# Reading the interface of a minibinder for a hemerythrin domain protein

The target is a hemerythrin domain-containing protein from an unclassified Phycicoccus: MQADVDPEAVAFAREVGRQHRRLQRLMQEVLRAGDGLWEGAWQQLRAYLAAHEAAERLVMHPMFRARDRDDVSVIDRVAEEEDIARAMTTLEGVPRADGWFRAPMLALCELVTAHSHREEHDELAGFLHRITEDDAVELLEVLLLVERVAGTLVEQWPDHAFAALLDLAEDELDRLLLASRGRGPRTP

The starting design is a 63-residue minibinder: HDDDDDSDETRRRRRRRIRELIEELQEDKDEVKAQGPSDPSRPEYPFAQYLKDALEEELEKLQ

Computed backbone of the complex, before any changes:
């Protein structure tokens, strides 16, 4: 008999899916943006992607690795995230105005979309019954900070390279979690 | 000390939480459907439907 699925595990998985849909919308806004709106759309996408991926790196991947002794799925997801980071770095070096931006932007969209789909379909769907209530609450707490962290990145560091935005997002997530937990939930 | 009251309340809270999430997931599905296929690479069964099905199965176990 399969273990029961905890409703909080589903709440966590739902938030992952909602953030993936937000990424789809942000990528479409970059593709649709005219010259006057492109830079803002681009900054919003980069910040949200950095915050979303930082949250996955900080809490989601380590929790899944600890719960799945095979751990093959997490290795594949991390490799996909590295590919996405490389695609972002390429785009940062491409002038928008001469038409060179669109093809690598579409390639980024394909990478992010495929990664999101694999995470939902191949990873989260298969592990719902392995995610405990306590795990889900901790994971969801971090994910719910992503929009706030992305806003801070846009406000304070809108033009930093994506690799730096990832580091800053992880630092900001750590800072916010420590503040909300008081000294943090030190366990013996 | 009667643990039956605590167990019954726990089951009621669990059912209520599950129904709440089912409604939220249905809203997610309706939002995706209303927007149309902005990304044709997404599967016909969005992730929200899969999660809703899992919760409906759990709700049946509680009845």

All structures and binding effects here are computed predictions, not measurements.

The binder lays two helices across the target's N-terminal loop, the helix that follows it, and a nearby helical stretch. On the target, Pro7, Val10, Ala11, Ala13, Leu124 and Leu128 form a nonpolar patch, bordered by charged residues such as Asp4, Glu8, Arg14 and Arg21. Each design is built on, and compared with, the best so far, called the reference.

## The target's arginines and the nonpolar patch

The first design is E24Q. In the binder's first helix, Glu24 lies against target Arg14 and forms a salt bridge with it. The design is predicted to bind more tightly and becomes the reference. Gln24 still rests on that arginine, now with a hydrogen bond. A neutral amide seems sufficient here, though the contacts do not explain why it beats a salt bridge.

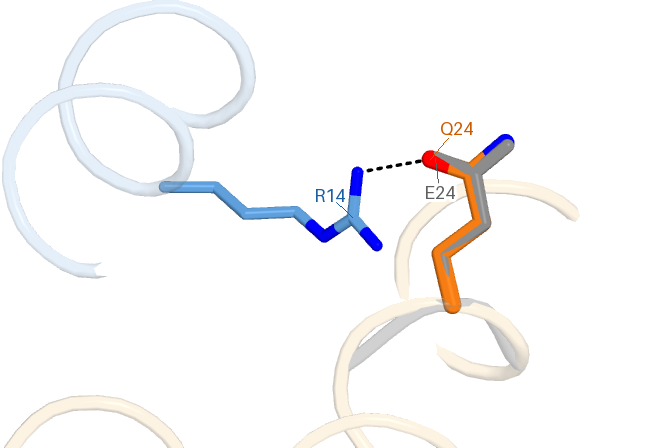
E24Q beside target Arg14, with the old side chain in gray, the new one in orange and the target in blue. The close-ups each come from a single predicted structure, whose polar contacts are dashed; the text goes by what most predictions agree on, which may be fewer bonds.

In D3R+F47Y+L62A, only binder Phe47 starts with steady partners: target Ala13, Gly17, Glu120 and Leu124. Predicted affinity decreases sharply. The binder shifts, putting Tyr47 against target Asp83, Arg86, Ala87 and Leu111, and Ala62 against target Trp100. Binder Tyr45, Leu51 and Leu55 lose contacts at the original site, which probably contributes, but no single mutation can be blamed.

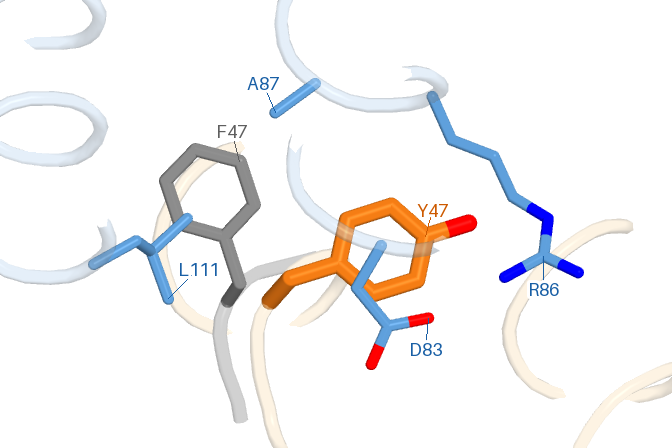
F47Y with target Asp83, Arg86, Ala87 and Leu111, the old binder overlaid on the new pose.

D28E+F47Q+Y50H changes Phe47 again, along with binder Asp28, which makes salt bridges to target Arg14 and Arg21, and binder Tyr50, which sits on target Ala125 and hydrogen-bonds to its backbone. This design ranks lower. It adopts a different pose, with Glu28 on target Trp100, His50 on target Arg86 and Gln47 grazing target Thr90. More polar residues at 47 and 50 may suit the original patch less well, although the three effects cannot be separated.

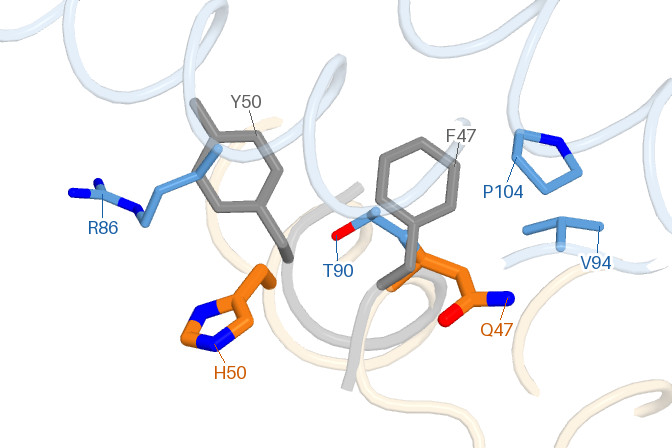
F47Q and Y50H with target Arg86, Thr90, Val94 and Pro104, the old binder overlaid on the new pose.

L51A shortens a leucine in the binder's second helix that nestles among target Val10, Ala13, Arg14 and Leu128. The result is a far poorer predicted binder, with no reliable placement on the target. Alanine is probably too small to fill the space where leucine touches both target helices at once.

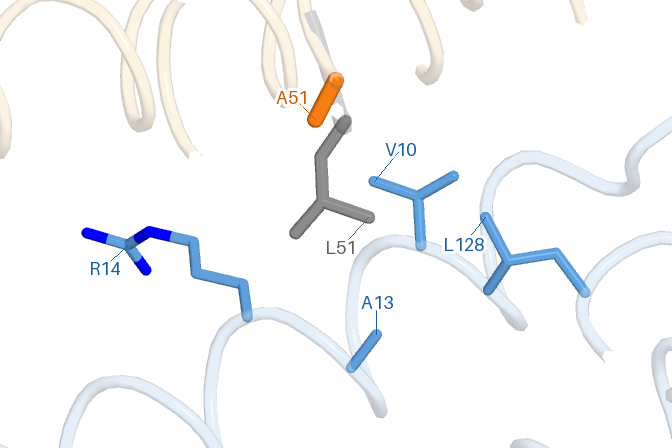
L51A overlaid on the earlier pose, with target Val10, Ala13, Arg14 and Leu128.

Y45Q replaces a binder tyrosine that, in the reference, leans on target Arg21 and hydrogen-bonds to it. The design is predicted to bind more weakly. Gln45 finds no lasting partner, which suggests that an amide cannot replace the broad surface a ring offers to arginine.

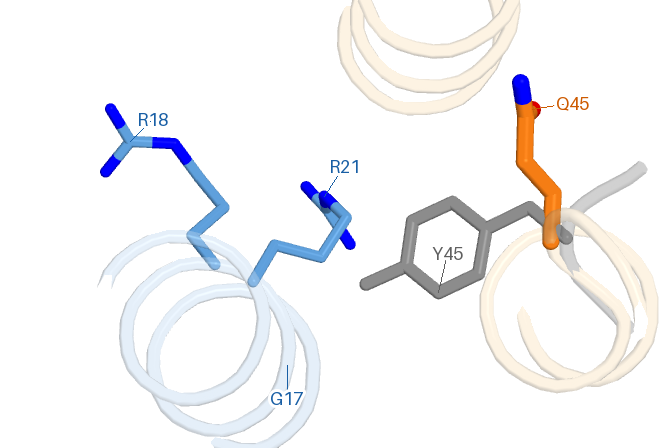
Y45Q near target Gly17, Arg18 and Arg21.

L21R+D28K+L55F involves both binder helices. Leu21 touches target Pro7 and Ala11, Asp28 pairs with target Arg14 and Arg21, and Leu55 touches target Pro7 and Val10. The design ranks far lower, and its pose is too uncertain to read contacts from. A charge on the nonpolar patch, a lysine facing arginines and a bulky ring in a leucine's place are all plausible causes.

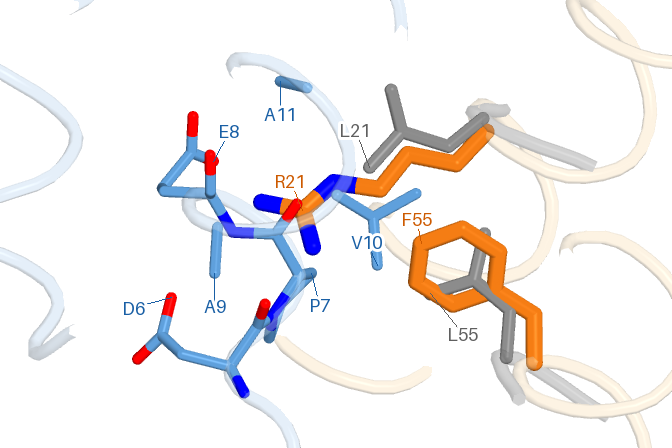
L21R and L55F overlaid on the earlier pose, with target residues Asp6 through Ala11.

## Around target Pro7 and the start of the binder's second helix

P43H swaps a binder proline that has no steady partner on the target. Predicted affinity is about the same, so the reference stays. His43 makes no lasting contact either, and a new salt bridge elsewhere, from binder Arg14 to target Asp6, brings no evident gain.

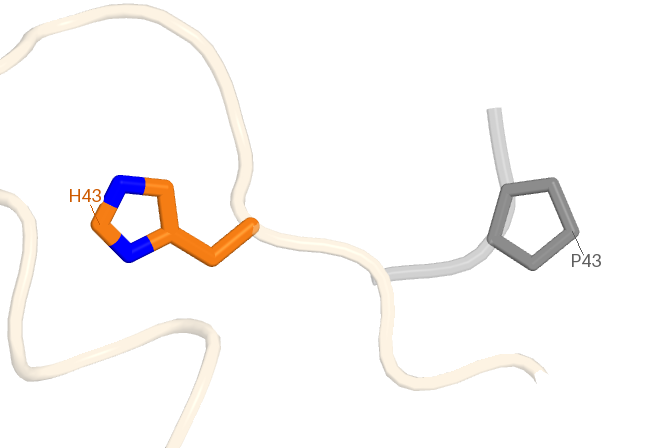
P43H with the old binder overlaid on the new pose and no target residue close enough to draw.

R14K changes the binder's own Arg14, which rests on target Pro7 and hydrogen-bonds to the backbone of target Val5. The design ranks about level with the reference. Lys14 keeps the proline contact without the hydrogen bond, so that bond appears dispensable.

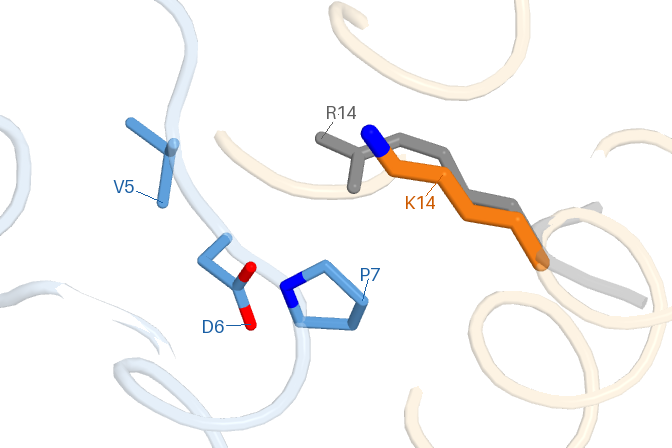
R14K beside target Val5, Asp6 and Pro7.

R17Y+Q24F+Y45L alters binder Arg17, which touches target Pro7 and forms a salt bridge with target Glu8, together with Gln24 and Tyr45, the hydrogen-bond partners of target Arg14 and Arg21. It is predicted to bind much worse. No dependable pose emerges, perhaps because polar partners for the target's charged border are removed together.

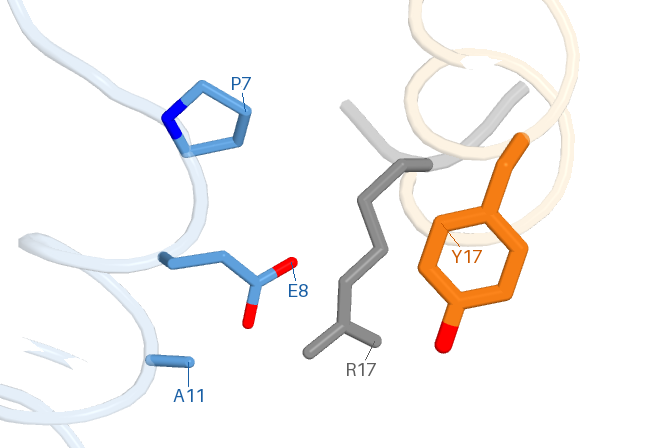
R17Y overlaid on the earlier pose, with target Pro7, Glu8 and Ala11.

P40N replaces another binder proline without a steady contact. Predicted binding is essentially unchanged. Asn40 also stays clear of the target, the likely reason it matters so little.

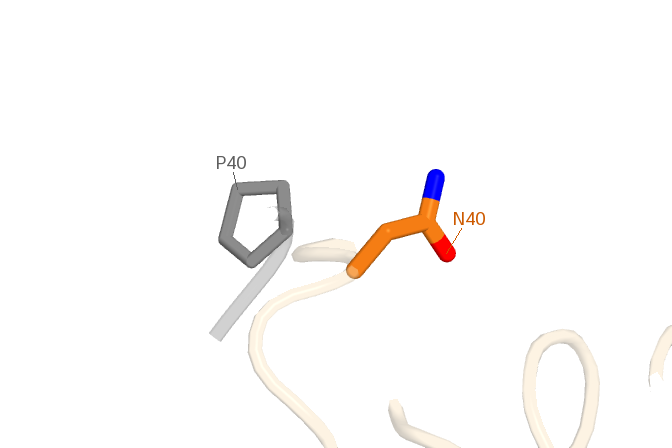
P40N with the old binder overlaid on the new pose and no target residue near enough to show.

R17E reverses the charge of the binder arginine that meets target Pro7 and Glu8. Predicted affinity decreases. Glu17 loses both the proline contact and the salt bridge, and puts a negative charge beside Glu8. These changes probably outweigh a new contact between binder Leu21 and target Val10.

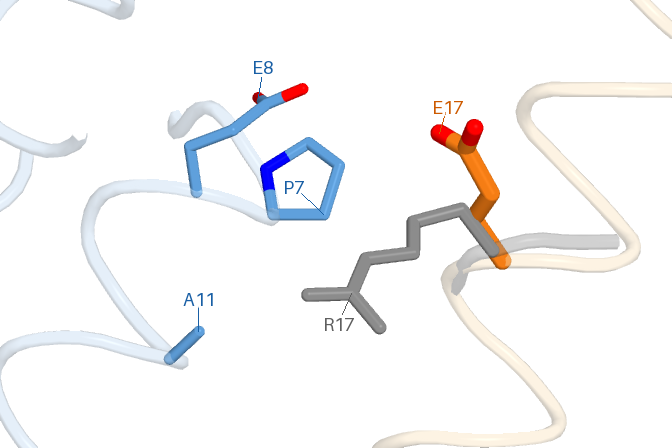
R17E near target Pro7, Glu8 and Ala11.

## The binder's aromatic pair and its surroundings

F47L exchanges the binder ring that lies across target Ala13, Gly17, Glu120 and Leu124. The design ranks about the same. Leu47 retains only the Glu120 contact, so the ring's wider coverage seems to add little.

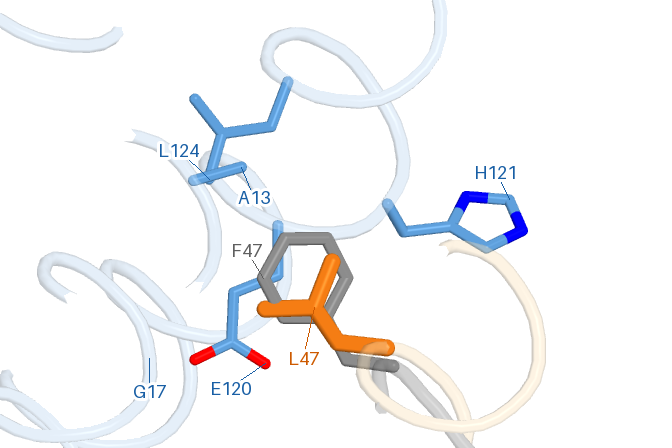
F47L among target Ala13, Gly17, Glu120, His121 and Leu124.

Y50W enlarges the binder residue that sits on target Ala125 and bonds to its backbone. This is a comparable predicted binder. Trp50 still covers Ala125 but lacks the hydrogen bond, hinting that nonpolar contact is enough.

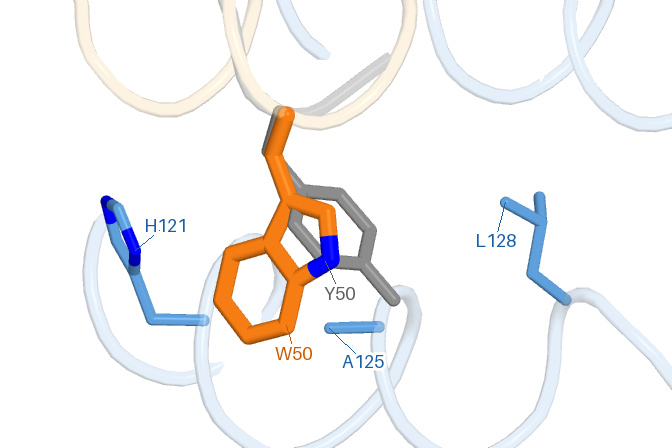
Y50W with target His121, Ala125 and Leu128.

D3R+V32I+P43H changes binder Val32, which only brushes target Arg21, and Asp3 and Pro43, neither of which has a steady partner. The design is predicted to bind better and becomes the reference, carrying these mutations forward with E24Q.

Ile32 now presses against target Arg21, His43 lightly touches target His117 and His121, and Arg3 remains without a partner. Binder Pro40, Ser41 and Glu44 gain contacts with target Gln28, Gln24 and Arg21, respectively, while binder Tyr45 no longer lies on Arg21. The broader footprint may explain the gain. P43H alone makes little difference, so the benefit could come from either of the other mutations or from the combination.

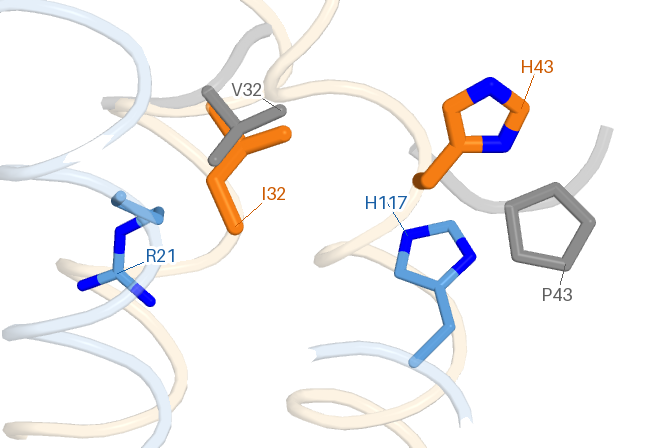
P43H and V32I with target Arg21 and His117, the old binder overlaid on the new pose.

Next is H43T+F47Y+K61R. Binder His43 skims the target histidines, Phe47 covers target Ala13, Glu120 and Leu124, and Lys61 forms a salt bridge with target Asp4. Predicted affinity holds roughly steady, and the reference is kept.

Thr43 hydrogen-bonds to target His117, Tyr47 bonds to the backbone of target Ala13, and Arg61 preserves the salt bridge, while binder Ser41 loses its contact with target Gln24. The new hydrogen bonds may only repay the cost of taking polar groups out of water. Tyr47 fits the original site here, so F47Y need not cause the shift seen in D3R+F47Y+L62A.

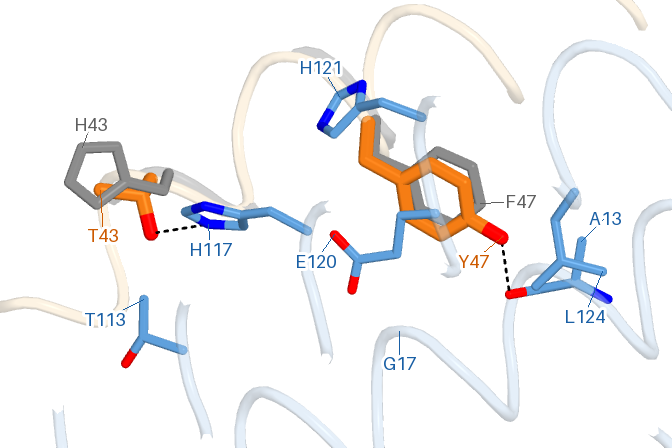
F47Y and H43T among target residues including Ala13, Gly17, His117 and Glu120.

## Near the target's N-terminal loop

E57L puts a nonpolar side chain in place of a binder glutamate with no stable target contact. The design ranks about equal to the reference. Leu57 does not engage the target either, so the added nonpolar surface apparently goes unused.

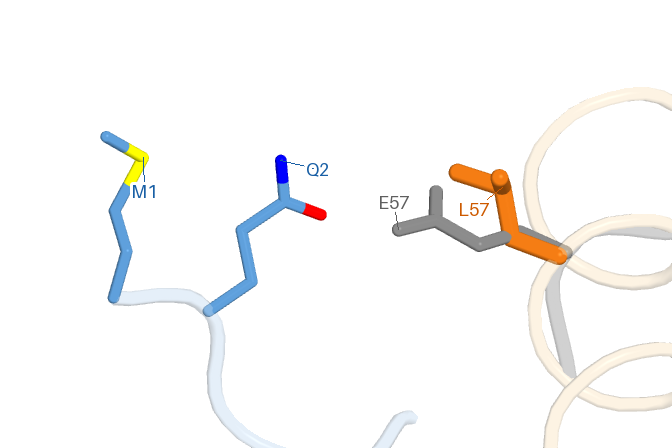
E57L near target Met1 and Gln2.

Y50M returns to binder Tyr50, which in this reference touches target Ala125 and Leu128 and bonds to the Ala125 backbone. It is predicted to bind about as well. Met50 keeps only the side-chain contact with Ala125. Together with Y50W, this suggests that neither the hydroxyl nor the ring is essential.

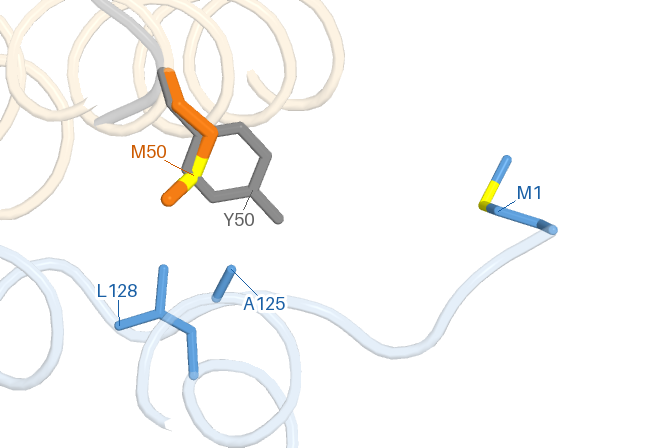
Y50M with target Met1, Ala125 and Leu128.

L25W+E57K+E58Y changes binder Leu25, which rests on target Arg14, the unpartnered Glu57, and Glu58. Binder Glu58 lies along target Asp4 and Val5 and hydrogen-bonds to the Val5 backbone, despite sharing Asp4's charge. The design is predicted to bind far more weakly.

Trp25 has no steady contact, Lys57 just reaches target Asp4, and Tyr58 sits on target Pro7. Binder Arg14 and Arg17 lose Pro7, and binder Pro40 loses target Gln28. New salt bridges, from binder Arg14 to target Glu133 and binder Glu31 to target Arg21, do not compensate. The large aromatics may disturb how the helices are seated, though no mutation is tested alone.

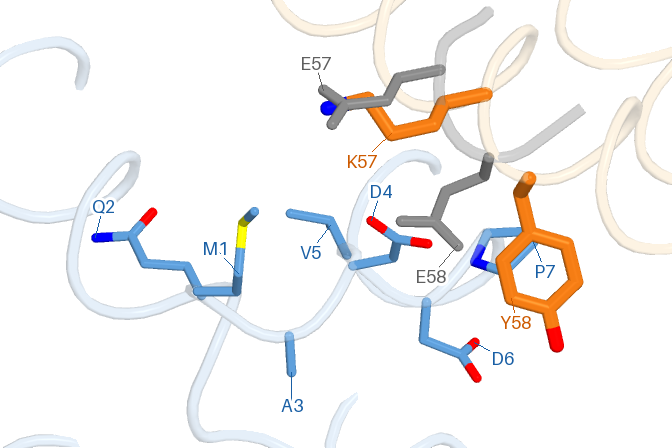
E58Y and E57K beside target residues Met1 through Pro7.

## What this target wants from a binder

The best design overall is D3R+E24Q+V32I+P43H, which ranks higher than the start and has a confidently predicted interface: HDRDDDSDETRRRRRRRIRELIEQLQEDKDEIKAQGPSDPSRHEYPFAQYLKDALEEELEKLQ

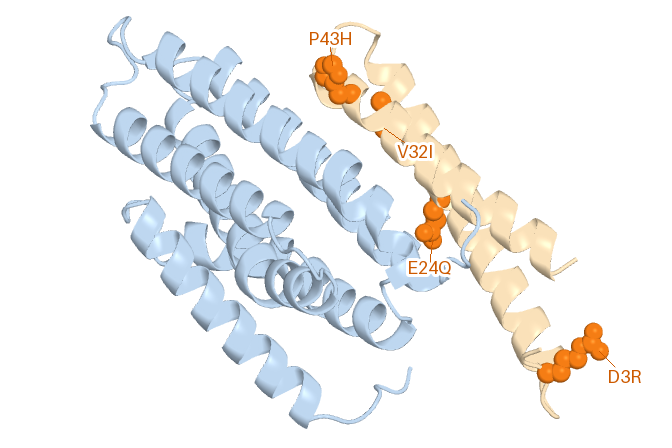
The final complex, with the target in pale blue, the binder in pale orange and the side chains changed by D3R+E24Q+V32I+P43H as orange spheres.

The predictions favor medium-sized aliphatic side chains on the target's nonpolar patch. Binder Leu51 has the clearest support, since shortening it alone causes a large drop in predicted affinity. Binder Ile18, Leu21 and Leu55 cover the area around target Pro7, and Leu25 rests on target Arg14, though their individual contributions are untested. Binder positions 47 and 50 are more forgiving among sizeable, mostly nonpolar residues: leucine serves at 47, and tryptophan or methionine at 50.

At the charged border, the predictions favor complementary partners: binder Arg17 at target Glu8, and neutral Gln24 at target Arg14. The best design also keeps binder Asp28 between target Arg14 and Arg21, Glu58 on the backbone of target Val5, and a positive residue at 61 beside target Asp4. Covering target Arg21 appears useful, whether with binder Tyr45 or, in the best design, Ile32 and Glu44.

The predictions argue against a small residue at binder position 51 or an acid at 17. They also disfavor, as combinations, positive charges at 21 and 28 with a ring at 55, bulky aromatics at 25 and 58 with lysine at 57, and more hydrophobic residues at 17, 24 and 45. An extra hydrogen bond or salt bridge is not in itself a sign of tighter predicted binding.